The binder covers a patch of helix and strand on a response regulatory domain-containing protein from Chloroflexota, where hydrophobic side chains lie among charged and polar ones. It is an 87-residue minibinder that meets this surface with its first and third helices. All structures and binding outcomes here come from computation, and none has been measured.

Target sequence: MTEKPIALIIEDDSDQAEIFTQALRQAGYETHTSYDGKDGLKCIRELRPHIVILDLHLPFLQGDEILKIVRQDPEIKDTKIILATANPQWAEPLREESDLVLIKPVAFGQLQILATRLLSDKSLR

Starting binder: SKERRRIRFLKNAKYNQFRDIHKIFYKGMKEDGLLTPEQKKKTEKDKKEAEAWLNDEDKDTEEGLEAGIKMMTEFLDEMAEVLAKNQ

Predicted complex (target, then binder):
């Protein structure tokens, strides 16, 4: 039996975090949730998740700052990051540094399939 | 105008999302052996329709934006449904 891939959801809105959690669990992930950016970054380092769903607008440490830190750290620079945001002007310049940008609201079924396909697709990053 | 520039920006952002997801789903359909001649023709036609919408200046309105988002969402939902049935 193969071990479940780990998904980390970094989202301060608990209702949004639950939607992402359900989609990723149905895609076969073991899910973990961080509700602020500082805890989120710590979890990236400690859990080494296969995929991160990263909101840009977060308390204490913003998602774009987390993305920059991750991409500059050779131990975690290849972490798959899906940006999920309500602010496309903030996210569009970051598209090249992330694996995917999703503008909220995100369709549940699309996210589930995306998470499944991104696990095996190394060409995105 | 400021409103038209906002709409054009949002059209581009939504098209970029569609392009990236469509690419992931298309590759998935190919990998899973689901890309029949009919599906290939349909998905390529859908991609061309999304590109045509992006470039259609008559659609640089709130109504055009909403219609394009709906259209692209439907295209992606159809692909997701095909991929999900194989699971």
């Amino acid at each position: 039996m193969t071990e479940k891939p780990i998904a980390l959801i970094i989202e301060d809105d608990s209702d949004q975090a639950e939607i992402f959690t359900q989609a990723l669990r149905q895609a076969g992930y073991e899910t973990h949730t961080s509700y602020d950016g500082k805890d989120g970054l710590k979890c990236i380092r400690e859990l080494r998740p296969h995929i991160v769903i990263l909101d840009l607008h977060l308390p204490f440490l913003q998602g774009d700052e987390i993305l920059k830190i991750v991409r500059q750290d050779p131990e975690i620079k290849d972490t798959k990051i899906i940006l999920a945001t309500a602010n496309p002007q903030w996210a569009e310049p970051l598209r090249e540094e992330s694996d995917l940008v999703l503008i909220k609201p995100v369709a549940f079924g699309q996210l589930q399939i995306l998470a499944t396909r991104l696990l095996s697709d190394k060409s995105l990053r | 105008s400021k409103e038209r520039r906002r709409i054009r920006f949002l059209k581009n952002a939504k098209y970029n999302q569609f392009r990236d997801i469509h690419k992931i789903f298309y590759k998935g359909m190919k990998e899973d052996g689901l890309l029949t001649p009919e599906q290939k023709k349909k998905t390529e036609k859908d991609k061309k329709e999304a590109e045509a919408w992006l470039n259609d200046e008559d659609k640089d309105t709130e109504e055009g934006l909403e219609a394009g988002i709906k259209m692209m969402t439907e295209f992606l939902d159809e692909m997701a449904e095909v991929l999900a049935k194989n699971q």

Each variant mutates the incumbent, the leading binder at that point, and is compared with it.

## Variant 1: A13P

A13P finishes about level with the starting design in the prediction. In the binder's first helix, Ala13 rests against target Glu92, and proline adds contact with target Pro88. Binder Gln17 gains side-chain contact with target Ile103, but Phe9 and Leu10 come away from Pro88, and Phe9 also leaves Glu92. The gains and losses may cancel, and the mutation is not kept.

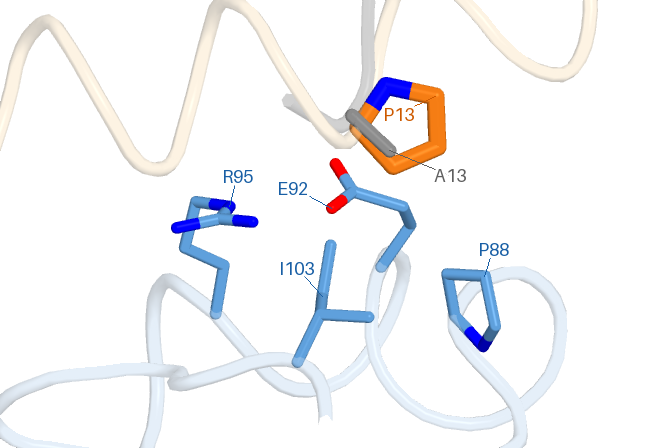
A13P beside target Pro88, Glu92, Arg95 and Ile103, with the old side chain gray, the new one orange and target residues blue. These views use one predicted model apiece and draw its polar contacts as dashes; the text goes by what most predictions agree on, which may be fewer bonds.

## Variant 2: L83V

L83V comes out behind in the prediction. Leu83, in the binder's third helix, lies against target Ile113, which the shorter valine only grazes. The salt bridge from binder Glu31 to target Arg117 also disappears. Leucine's reach seems to matter here, so it stays.

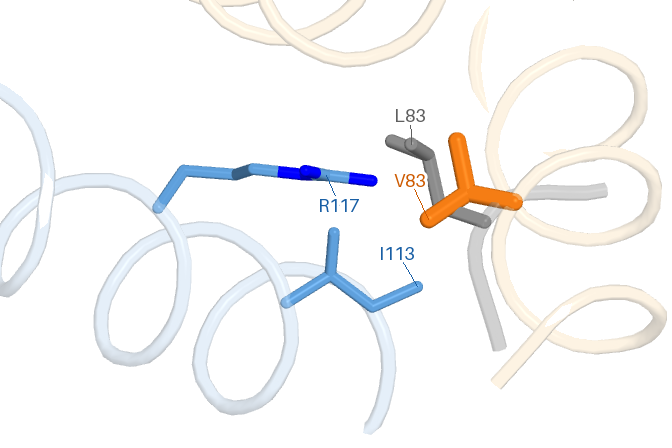
L83V with target Ile113 and Arg117.

## Variant 3: F9L, A13G, N16T

Together, F9L, A13G and N16T fall behind in the prediction. Binder Phe9 spans target Pro88, Gln89 and Glu92, whereas leucine holds only Gln89. Glycine gives up Ala13's contact with Glu92, and threonine stays against target Arg95 but lacks Asn16's hydrogen bond to Glu92. This thinner coverage could explain the setback, though no single mutation can be blamed.

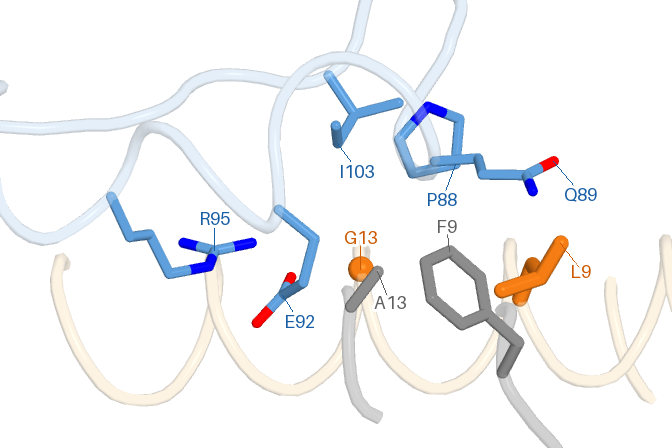
F9L and A13G near target Pro88, Gln89, Glu92 and Arg95.

## Variant 4: K27N

With K27N, the prediction is essentially unchanged. Binder Lys27 forms a salt bridge with target Asp121 and a hydrogen bond with Ser123, and asparagine hardly reaches either. Such polar contacts may be worth little when water competes for them. The incumbent keeps its lysine.

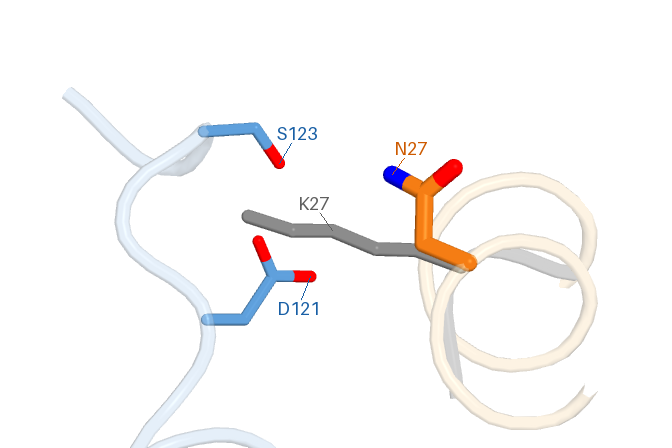
K27N with target Asp121 and Ser123.

## Variant 5: F25M, K27E, A84S

The combination of F25M, K27E and A84S trails the incumbent in the prediction. Binder Phe25 covers target Gln110, Ile113 and Leu114, while methionine only brushes Gln110 and Ile113. Glu27 finds no lasting partner and carries the same charge as target Asp121. Position 84 stays marginal, and binder Leu10 and Leu76 lose their contacts. The missing ring is a plausible cause, but so is the charge reversal.

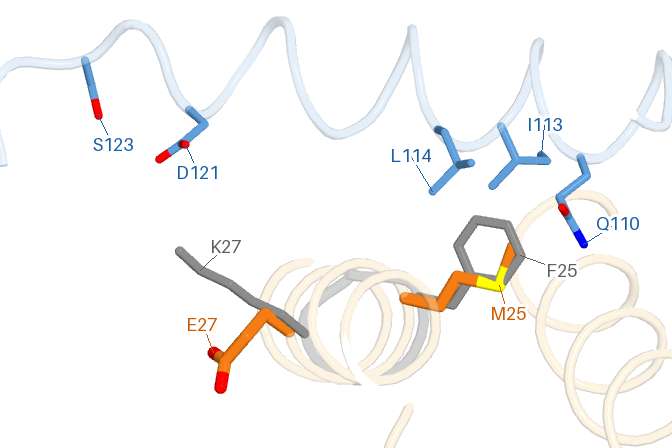
F25M and K27E with target Gln110, Ile113, Leu114, Asp121 and Ser123.

## Variant 6: L10K, I24A, K27N

L10K, I24A and K27N land far behind in the prediction. Lysine loses Leu10's contact with target Pro88. Alanine is too small to replace Ile24 against target Leu114 and Arg117, and binder Ile21 slips off target Leu102. Asn27 has no stable partner, but K27N alone was harmless, which points toward the lost hydrophobic side chains.

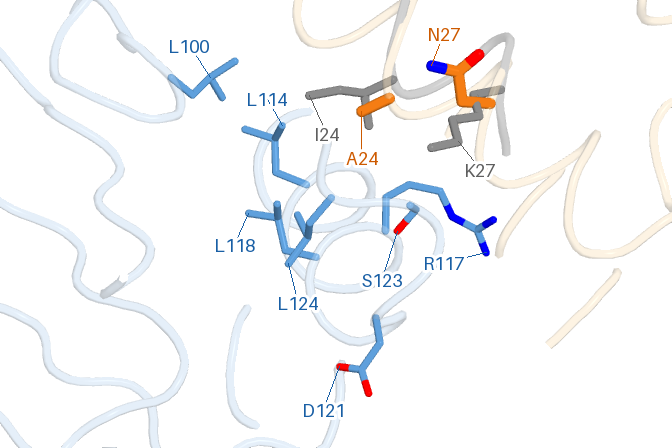
I24A and K27N with target Leu114, Arg117, Asp121 and Ser123.

## Variant 7: I21L, F25N, D32N

The prediction puts I21L, F25N and D32N far behind. Leu21 retains target Leu102 but lets go of Leu114. Asn25 hydrogen-bonds to target Gln110 without covering Ile113 and Leu114 as the ring did, and neutral Asn32 loses the salt bridge to target Arg117. Binder Leu76 and Asp77 also part from Gln110. A new hydrogen bond is probably poor payment for so much lost contact.

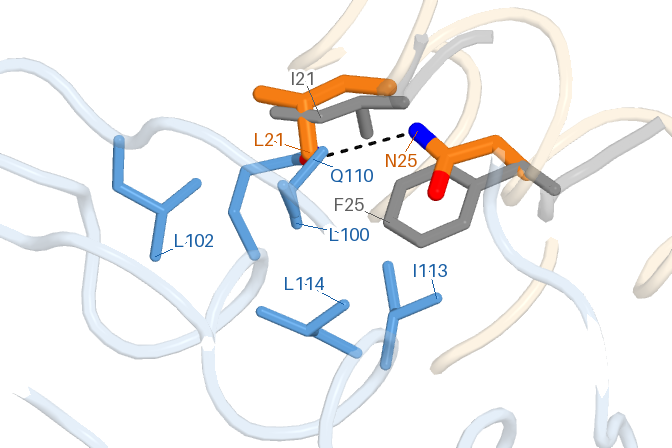
I21L and F25N with target Leu102, Gln110, Ile113 and Leu114.

## Variant 8: A13P, Q17K, I21V

A13P, Q17K and I21V together come out far behind in the prediction. The variant cannot be placed reliably on the target, so its contacts are unknown. In the incumbent, Gln17 lies against target Leu102 and hydrogen-bonds to the backbone of Ile103, while Ile21 touches Leu102 and Leu114. A13P alone was tolerated, and putting a charge in place of that amide is one possible cause.

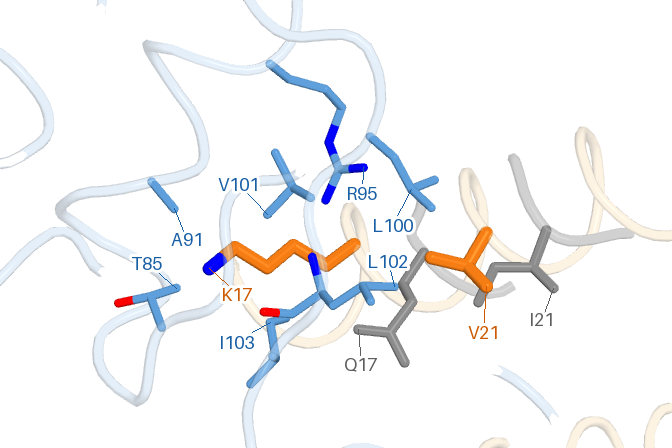
I21V and Q17K, laid onto the earlier design's pose, near target Leu100, Val101, Leu102 and Ile103.

## Variant 9: A13L, K14E, R19F

A13L, K14E and R19F leave the binder far behind in the prediction, again without a trustworthy placement. Leucine adds bulk where Ala13 meets target Glu92, and glutamate reverses the charge of Lys14, which lies on target Ile103. Phenylalanine removes the like-charge pairing of binder Arg19 with target Arg95. Crowding or the new negative charge could be responsible, but there are no contacts to check.

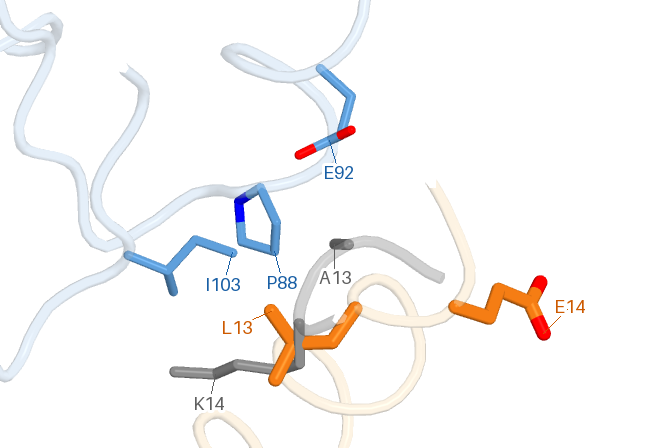
A13L and K14E, laid onto the earlier design's pose, near target Pro88, Glu92 and Ile103.

## Variant 10: L10I, D20E, I24L

L10I, D20E and I24L rank far behind the incumbent in the prediction. Glu20 keeps Asp20's salt bridge to target Arg95, and it also reaches Leu100 and hydrogen-bonds to the backbone of Val101. However, Ile10 only skims target Pro88, and Leu24 loses Arg117 and scarcely meets Leu114. Even conservative swaps can apparently spoil a hydrophobic fit.

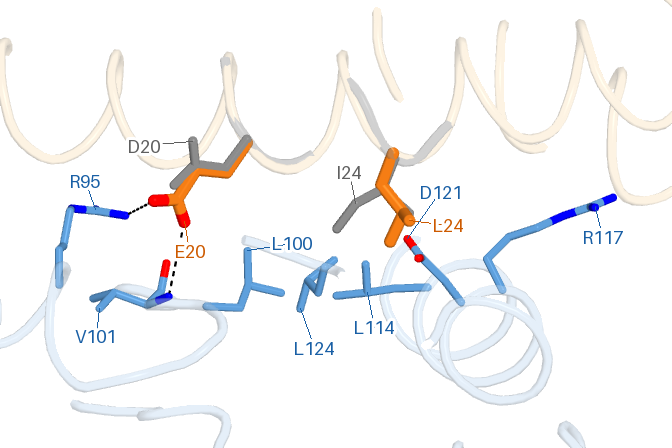
I24L and D20E with target Arg95, Leu100, Val101, Leu114 and Arg117.

## Variant 11: I24L

On its own, I24L comes out behind in the prediction. The side chain shifts from target Leu114 and Arg117 to Arg117 and Leu118, and binder Phe25 loses target Gln110. Leucine branches farther from the backbone than isoleucine, so shape is the likely problem. This may account for part of the previous variant's larger drop, and Ile24 stays.

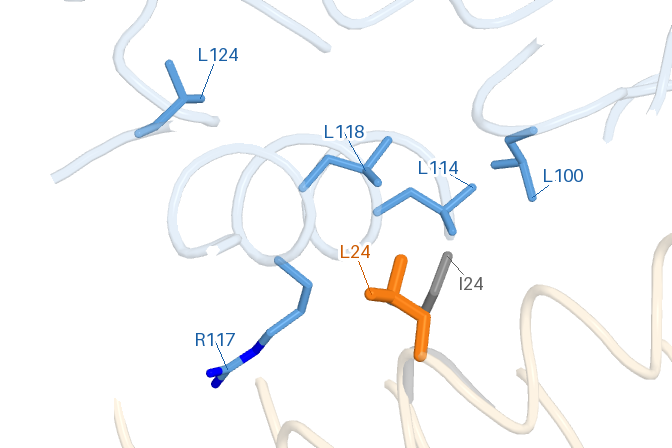
I24L with target Leu114, Arg117 and Leu118.

## Variant 12: A84S

A84S ties with the incumbent in the prediction and is not adopted. Alanine and serine alike make only glancing contact with target Ile113 from the binder's third helix. That suggests the setback in variant 5 arose at position 25 or 27.

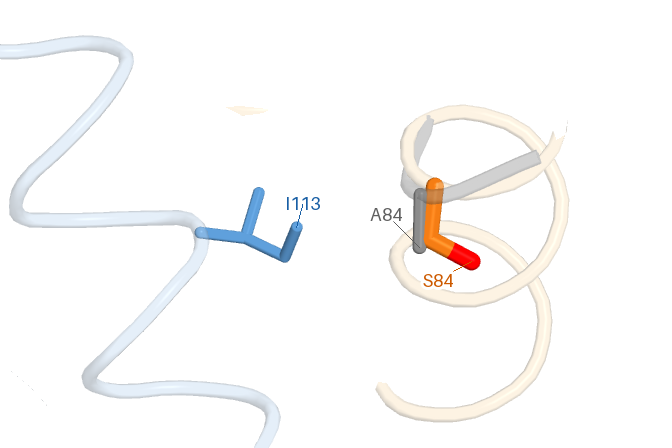
A84S beside target Ile113.

## Variant 13: E31Q

E31Q makes no real difference in the prediction. Binder Glu31's salt bridge to target Arg117 becomes a hydrogen bond, which may suffice while binder Asp32 still supplies a negative charge. Glu31 is retained.

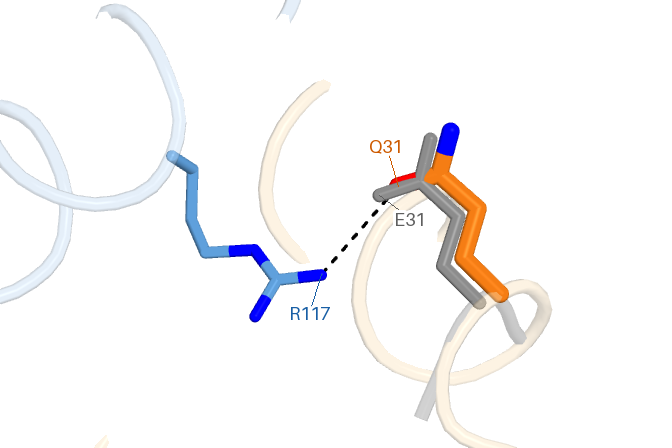
E31Q beside target Arg117.

## Variant 14: I21V

I21V comes out ahead in the prediction and becomes the incumbent. Valine, shorter by one carbon, keeps target Leu114 and gives up Leu102. The contacts do not explain the gain, although a smaller side chain might let the helix sit more comfortably. The result also strengthens the suspicion against Q17K in variant 8.

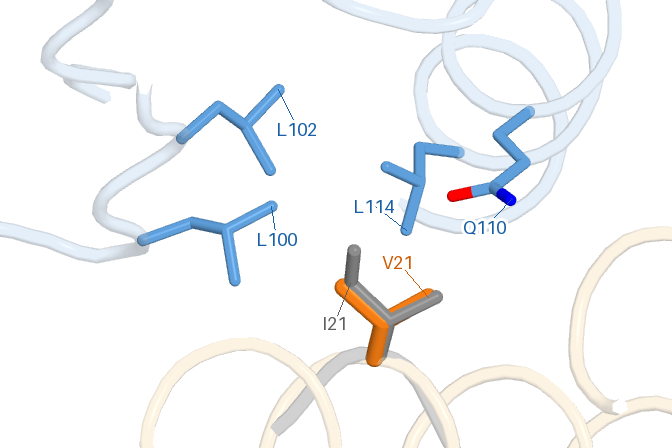
I21V among target Leu100, Leu102, Gln110 and Leu114.

## Variant 15: F9L, D20V, F25N

Added to the new incumbent, F9L, D20V and F25N fall far behind in the prediction. No dependable bound arrangement emerges. The mutations remove the rings that cover target Pro88 and Ile113, along with the carboxylate that pairs with target Arg95. Weakening the helix at these separate points may leave too little to position it.

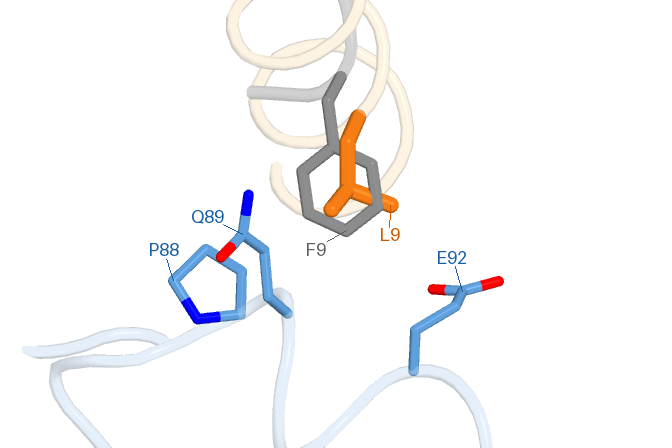
F9L near target Pro88, Gln89 and Glu92.

## Variant 16: F9D, N16Y, L76Q

The prediction leaves F9D, N16Y and L76Q far behind. Asp9 hydrogen-bonds to target Gln89 but abandons Pro88 and Glu92. Tyr16 makes only faint contact with Glu92 and Arg95, losing asparagine's hydrogen bond, and binder Ala13 moves from Glu92 to target Ile103. Gln76 trades leucine's packing against target Gln110 for a hydrogen bond. As in variant 7, new polar contacts do not seem to offset the losses.

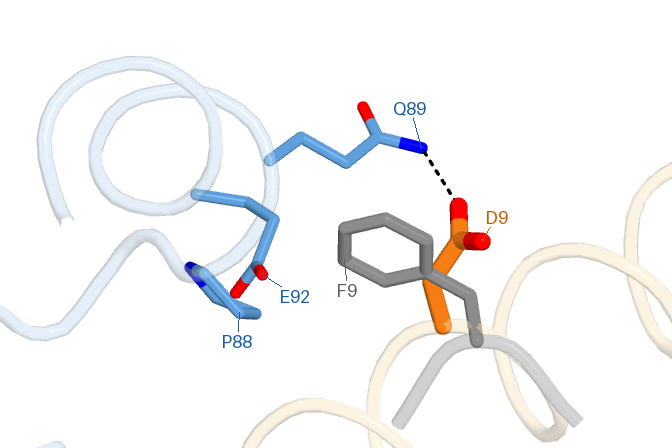
F9D near target Pro88, Gln89 and Glu92.

## Variant 17: A13P, K14Y, E66A

A13P, K14Y and E66A come out ahead in the prediction, and all are kept. Pro13 leaves target Glu92 for Pro88, and its backbone hydrogen-bonds to Arg95. Tyr14 takes over lysine's place on target Ile103, where a ring may suit the hydrophobic surface better. Position 66, in the binder's third helix, has no persistent target contact before or after.

Binder Ile24 also gains target Leu124, while Phe9 loses Pro88 and Glu92, and Gly28 loses its backbone hydrogen bond to target Arg117. A13P was neutral on the starting design, which makes Tyr14 an appealing explanation, but this variant cannot separate the mutations.

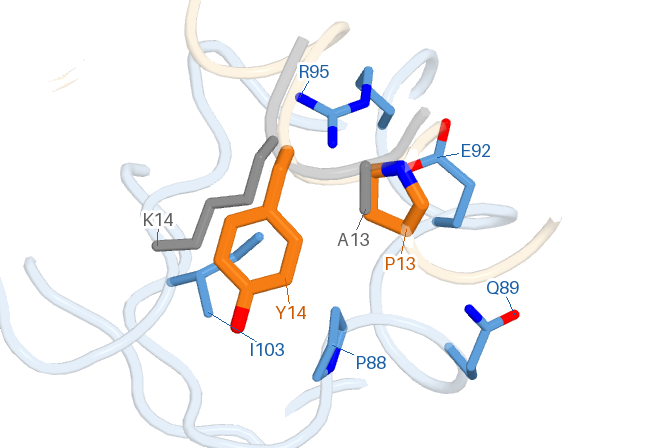
A13P and K14Y with target Pro88, Glu92, Arg95 and Ile103.

## What this target wants

The best design overall carries A13P, K14Y, I21V and E66A. It comes out far ahead of the start in the prediction, with a confidently modelled interface.

Final binder: SKERRRIRFLKNPYYNQFRDVHKIFYKGMKEDGLLTPEQKKKTEKDKKEAEAWLNDEDKDTEEGLAAGIKMMTEFLDEMAEVLAKNQ

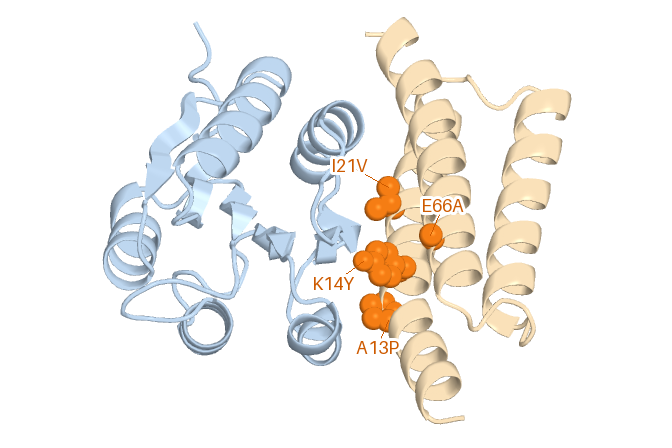
The whole final complex, with the target pale blue, the binder pale orange and side chains that differ from the start as orange spheres.

The predictions favor a well-fitted hydrophobic center over target Leu100, Ile113 and Leu114. On the binder, that means a small branched valine at 21, isoleucine at 24, an aromatic ring at 25 and leucine's reach at 83. Single mutations support the choices at 21, 24 and 83, while the case for Phe25 rests on combinations.

Farther along, the favored design sets Pro13 against target Pro88 and Tyr14 against Ile103. It keeps the amides of Asn16 and Gln17 for target Glu92 and the Ile103 backbone, and the acids Asp20 and Asp32 for target Arg95 and Arg117. Binder Leu76 and Asp77 hold target Gln110. Positions 27, 31 and 84 each tolerate a neutral polar replacement.

The predictions argue against shortening Leu83, reshaping Ile24 and, less certainly, putting a charge at 17 or exchanging hydrophobic coverage for hydrogen bonds. They reward fit more consistently than added contacts.